Scientist: The target is a tetratricopeptide repeat protein from the cyanobacterial family Nostocaceae.

Its sequence is MFFNNSLESQLQRWNEIIHSQPNNPNAYIQRGMFYFKLGKTEESIQDFDTAEKLDSKITLYLWQRGLSYYYVERFADGAKQFEINLTVNAQDVEETVWRYLCIARYLGLSEARNSLLTVKNDPKKIMQSVYDFFAGNCTPDDVLNVGKLQGIKGNFYSHLYLG

The starting binder is MGAAYEKAKERLLKALRKAFPDKPEDDIEFLVNVLAGLYFYYPHRANMNEKEFISYMSPTAPELSEDELRKVYRIYKRVLK

Co-folded model of the target and the binder:
């Protein structure tokens, strides 16, 4: 289902939609996400910027652009993007952790730790253990063990955030 | 938000495969991406009524009939609330 051939096929279809509907913001969001998966991270940012220009309310939900900023080392921009997302999704562990990661790369680990936003609970145990690790309340082995207990998806998320 | 987005795509994929067993997998995957994008990036448009939804979807997925789009709309509203 998630083969490289499927990514290229989907990308081509979104290119066709953008050609016929150049003012459709969802088409740029989707192409930007496929560009990111293909490692074309600057192209992904350009598409997310176009979507935002077409509908400025998208900025509040544009978490994927924050990831793209991180991977092109625009850490201040990434931190700001996740802060904007957290205004409408304040208890999201993933966005909280990505904001931390951006600040750590931008200003260092001490500042990131001091500014880590409080999240009470996440219903997915792997996400809770990831938060606890960055808060200094558990070890990397604790996160890996929770990931193993939660199967293939849990192993994926533990590797993603530890790795 | 990434995990919630991927979980929603999995739920949509399961429901759309069941509803359209004879459609190509690429068409189903495309629909999943359109719907998840609408819900997660456009919450102000997530509550489109059926008429609005069909108007948005018709030029985006011209291979689907209006009756098929009504079926897609029902799945969208049920799965993503």

What does the site look like?

Colleague: It is mostly helical. On the target, W14, I17, I29, M33, Y61 and W63 offer nonpolar surface, with charged residues such as R13, D55 and E94 around them. The structures and outcomes here are all computed, with binding predicted from a model's assessment of the interface and never measured.

Scientist: Take the mutation A3R, in the binder's first helix. How does it compare with the starting baseline?

Colleague: Predicted affinity is about the same. Arginine keeps alanine's backbone hydrogen bond to target E94, adds salt bridges to E94 and D122, and lies against M127 and Y157. Exposed charge pairs may gain little over contact with water. The baseline stays.

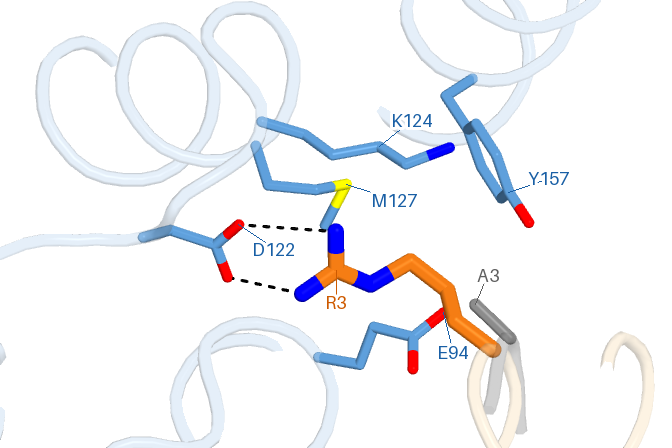
A3R near target E94, D122, M127 and Y157, with the old side chain gray, the new one orange and target residues blue. In every panel, a dashed line is a polar contact in that particular model; the discussion ignores those that don't recur across predictions.

Scientist: What about M1Q, at the binder's N-terminus?

Colleague: The calculation has no real preference, so M1 remains. Glutamine retains methionine's contact with target W63 and its backbone hydrogen bonds to D92 and E94, and also reaches E95. Those bonds need no particular side chain, which may explain the tolerance.

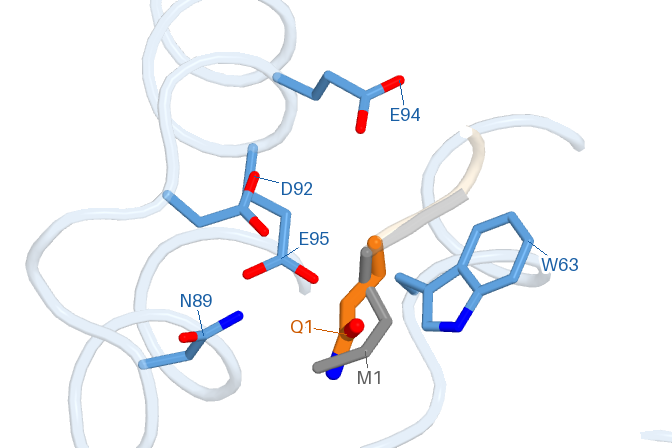
M1Q with target W63, D92, E94 and E95.

Scientist: And E29A with Y41T, both in the second helix?

Colleague: That variant is predicted to bind worse and is dropped. Binder Y41 spans target I29, M33, Y61, L62 and W63 and hydrogen-bonds to W63. The much smaller threonine keeps only I29 and bonds to Q64. Alanine 29 also loses glutamate's hydrogen bond to target S6. Uncovering the hydrophobic patch seems the likelier cost, but the mutations come together.

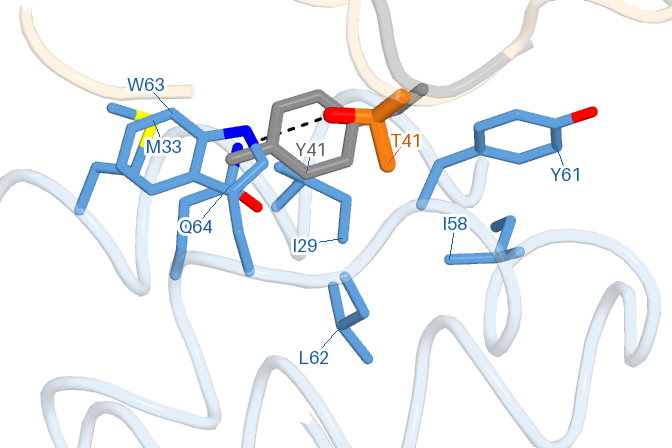
Y41T with target I29, M33, Y61, L62, W63 and Q64.

Scientist: How does F40I fare, in the same helix?

Colleague: It is disfavored by the calculation, so F40 stays. Phenylalanine only grazes target Y61, isoleucine grazes Y61 and W63, and binder A3 gains contact with target K124. These contacts don't explain the decline.

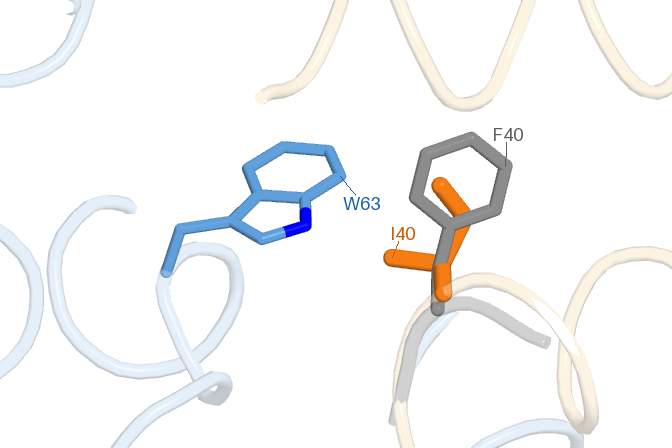
F40I beside target W63.

Scientist: What does T60M do in the third helix?

Colleague: Predicted affinity is higher, making this the new baseline. Threonine only brushes target R13, I17, Q21 and N24, whereas methionine settles against I17 and makes a backbone hydrogen bond with R13. Its longer nonpolar side chain probably suits this hydrophobic spot, enough to offset losses elsewhere, including binder Y5's hydrogen bond to target Q30.

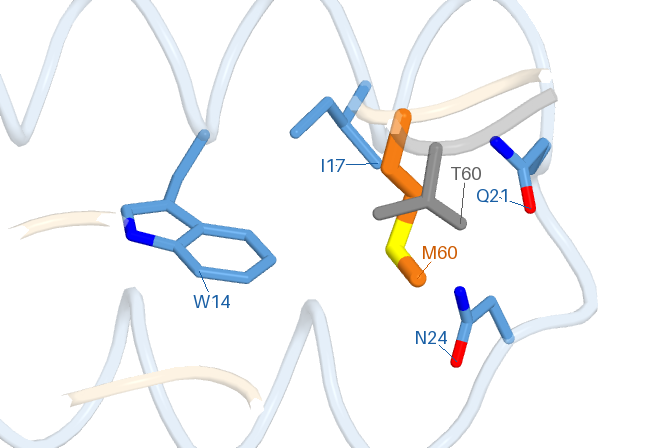
T60M with target W14, I17, Q21 and N24.

Scientist: Suppose we add G2M, E6Y, D26E and Y41F together.

Colleague: The variant is predicted to bind better, and all four carry forward. In the first helix, M2 keeps glycine's backbone bond to target E94 and adds packing against W63, E94 and W98. Y6 also meets W63, where glutamate had no lasting contact. In the second helix, E26 preserves aspartate's bonds to target S9 and Q10. F41 covers the same hydrophobic patch as tyrosine but gives up the W63 hydrogen bond and the Q64 contact. Burying more of W63 is a plausible reason for the gain, though no single mutation can take the credit.

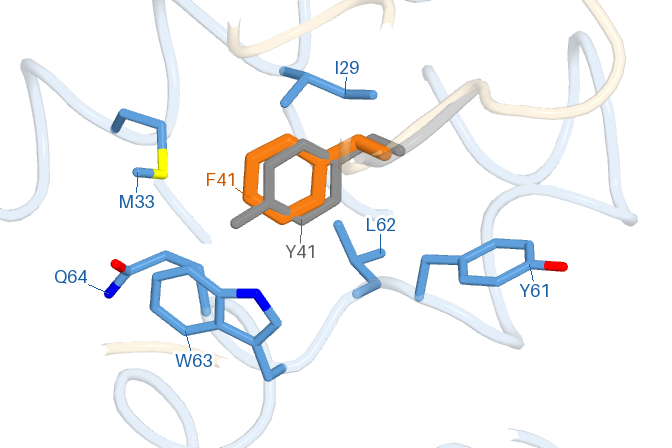
Y41F with target I29, M33, Y61, L62, W63 and Q64.

Scientist: What about E25Q, F30M and L38F in the second helix, plus Y56E in the third?

Colleague: This one is inferior by the score and is set aside. Position 25 makes no stable contact either way, and F38 rests against target N26, which leucine only skims. M30 keeps the ring's contacts with target R13 and W14 but trades I17 for Q10, while binder M60 loses I17 too. E56 forfeits tyrosine's hydrogen bond to N26. Uncovering I17 and losing that bond could both contribute.

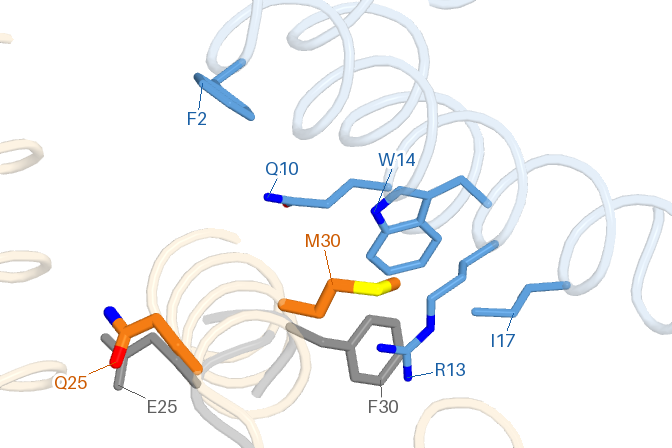
F30M and E25Q, shown with target Q10, R13, W14 and I17.

Scientist: And N33D in the second helix, with Y42M in the loop after it?

Colleague: The pair is favored by the calculation and joins the baseline. D33 retains asparagine's backbone bond to target Q30 and adds contact with F34. Y42 lies against target P25, D55 and I58 and hydrogen-bonds to D55. Methionine gives up D55, keeps P25 and I58, and gains N26 and I29. A flexible nonpolar chain may fit this largely hydrophobic patch better, but its share can't be separated from D33's.

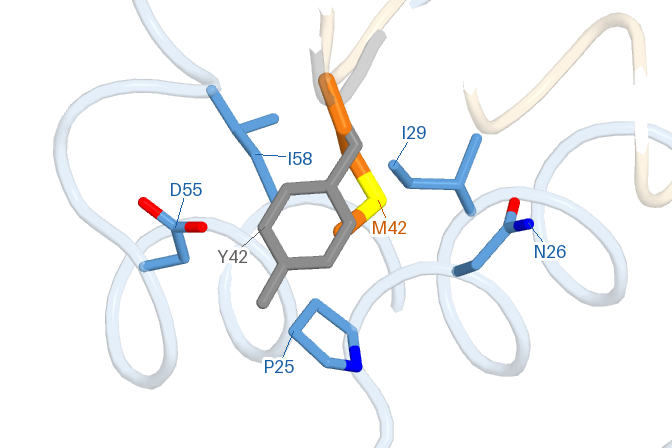
Y42M with target P25, N26, I29, D55 and I58.

Scientist: How about M1N with the loop mutation R45K?

Colleague: Predicted binding is essentially unchanged, so neither is adopted. N1 exchanges methionine's W63 contact and backbone bonds for a side-chain hydrogen bond to target D92. K45 preserves arginine's salt bridge to target D55. Binder M2 and Y6 already cover W63, perhaps making M1 dispensable there.

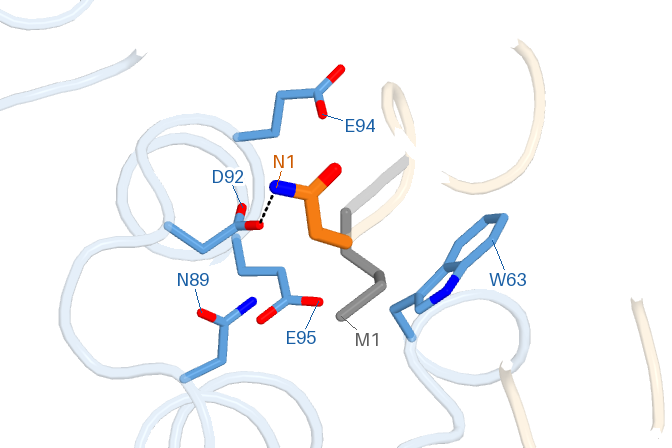
M1N with target W63, D92 and E94.

Scientist: What happens with A61G, in the loop after the third helix?

Colleague: It is about as likely to bind, by the model, and A61 stays. Both residues make only glancing contact with target R13. Binder E63 loses its salt bridge to R13, while E26 gains contact with target Q10 and P59 a backbone bond to Q21. Those shifts may cancel.

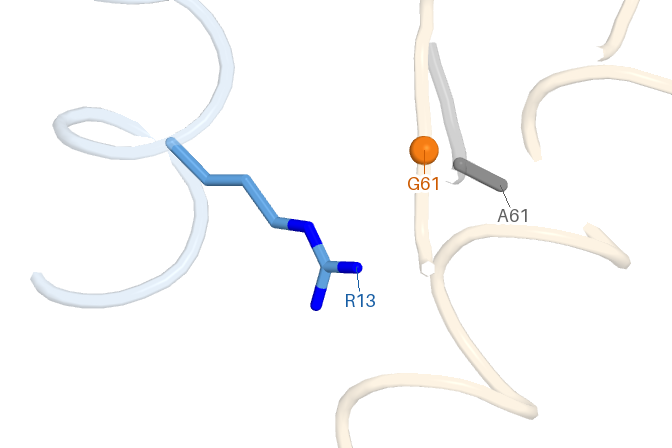
A61G beside target R13.

Scientist: Consider Y6F, F41W, Y56V and A61E together.

Colleague: Predicted affinity is lower, and the baseline holds. F6 still meets target W63. W41 covers the same residues as phenylalanine and adds a hydrogen bond to the backbone of target Y61. E61 gains a salt bridge with R13 as binder E63 loses its own. V56 cannot make tyrosine's bond to target N26, and binder D33 and M42 lose F34 and I29 respectively. The missing N26 bond or crowding by the larger tryptophan could be responsible.

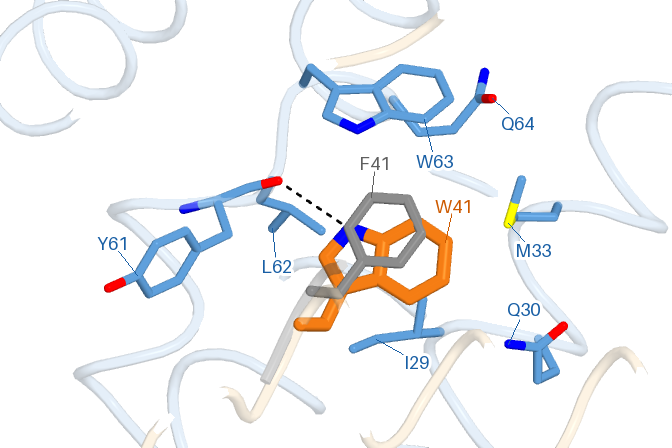
F41W with target I29, M33, Y61, L62 and W63.

Scientist: What about M1G, A3R, R45K and the third-helix mutation S58A?

Colleague: The variant is level by the score and is not retained. G1 loses methionine's packing and backbone bonds, and binder M2 loses its backbone bond to target E94. R3 forms salt bridges with E94 and D122, K45 keeps the one with D55, and position 58 stays clear of the target. Either the terminal bonds matter little or R3 compensates.

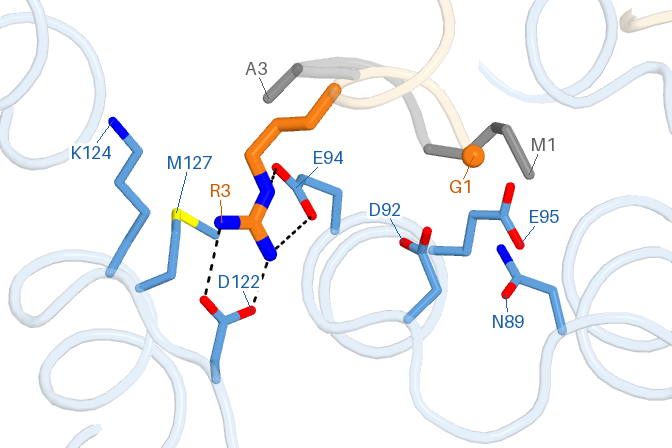
M1G and A3R with target D92, E94, E95 and D122.

Scientist: And A3S with Y6F?

Colleague: It is predicted to bind about equally well, leaving the baseline in place. Serine adds a side-chain hydrogen bond to target E94 alongside the backbone one. Phenylalanine meets W63 as tyrosine does, suggesting that the hydroxyl at position 6 is optional.

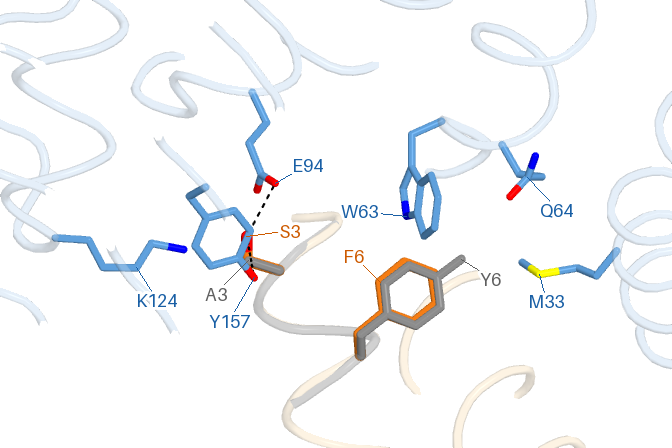
A3S and Y6F with target M33, W63 and E94.

Scientist: How do M1H, Y5R, H44Q and R45W do together?

Colleague: That variant is less likely to bind, by the model, and is discarded. H1 adds hydrogen bonds to target D92 and E95. R5 still touches M33 and W63, but puts a charge where a ring lay against nonpolar surface, and binder Y6 loses W63. In the loop, Q44 keeps histidine's hydrogen bond to target D55 but loses its packing against D55 and K57. W45 replaces the D55 salt bridge with a hydrogen bond. Poorer coverage of W63 and the lost charge pair are both plausible causes.

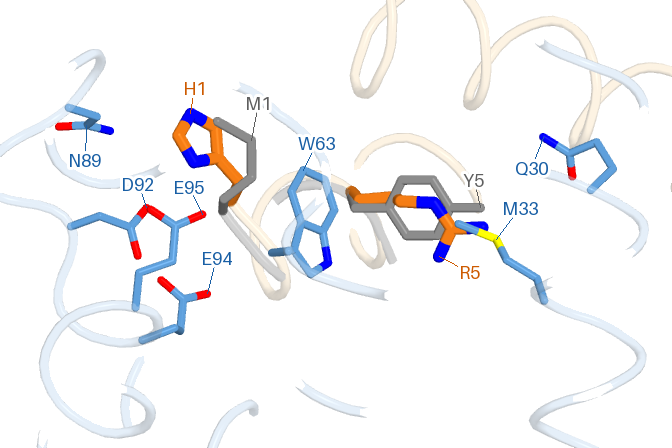
M1H and Y5R with target M33, W63, D92 and E95.

Scientist: What does R45K do alone?

Colleague: Predicted affinity hardly moves, so R45 stays. Lysine forms the same salt bridge with target D55, suggesting that either positive side chain serves.

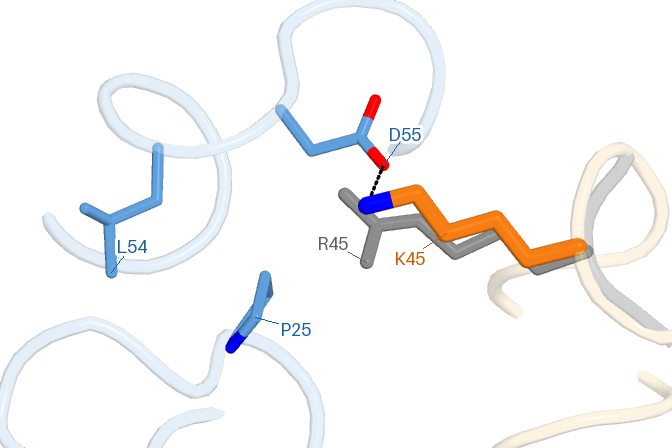
R45K with target P25, L54 and D55.

Scientist: Which design comes out best overall?

Colleague: The one carrying G2M, E6Y, D26E, N33D, Y41F, Y42M and T60M. It is predicted to bind far better than the start, and the model is confident in its interface.

Its sequence is MMAAYYKAKERLLKALRKAFPDKPEEDIEFLVDVLAGLYFFMPHRANMNEKEFISYMSPMAPELSEDELRKVYRIYKRVLK

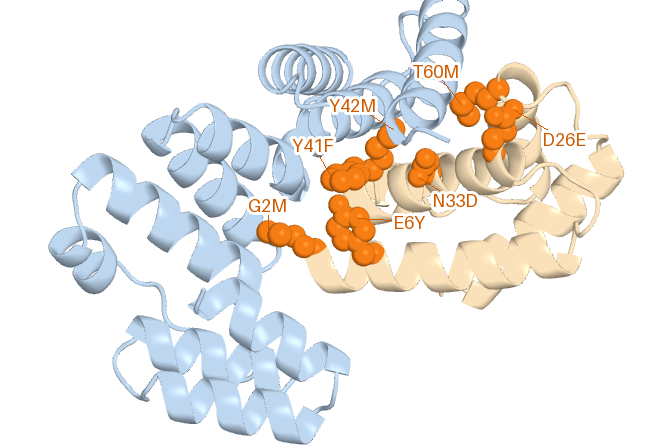
The final complex, with the target pale blue, the binder pale orange and side chains that differ from the start as orange spheres.

Scientist: So what does this target want from a binder?

Colleague: The predictions favor covering its hydrophobic patches. Binder F41 spans target I29, M33, Y61, L62 and W63, while M2 and aromatic rings at 5 and 6 surround W63. M42 fits against P25, I29 and I58. F30 and M60 cover W14 and I17, and methionine at 60 is the only gain traced to a single mutation.

Around those patches, the favored design has Y56 hydrogen-bonding to target N26, H44 and a positive residue at 45 meeting D55, and the acidic D27 and E63 pairing with R13. Binder positions 1 and 3 tolerate variety, and extra polar contacts there bring no predicted gain.

The calculation argues against isoleucine at 40. More tentatively, since these come in combinations, it disfavors threonine or tryptophan at 41, replacing the rings at 5, 30 or 56, and removing the positive charge at 45.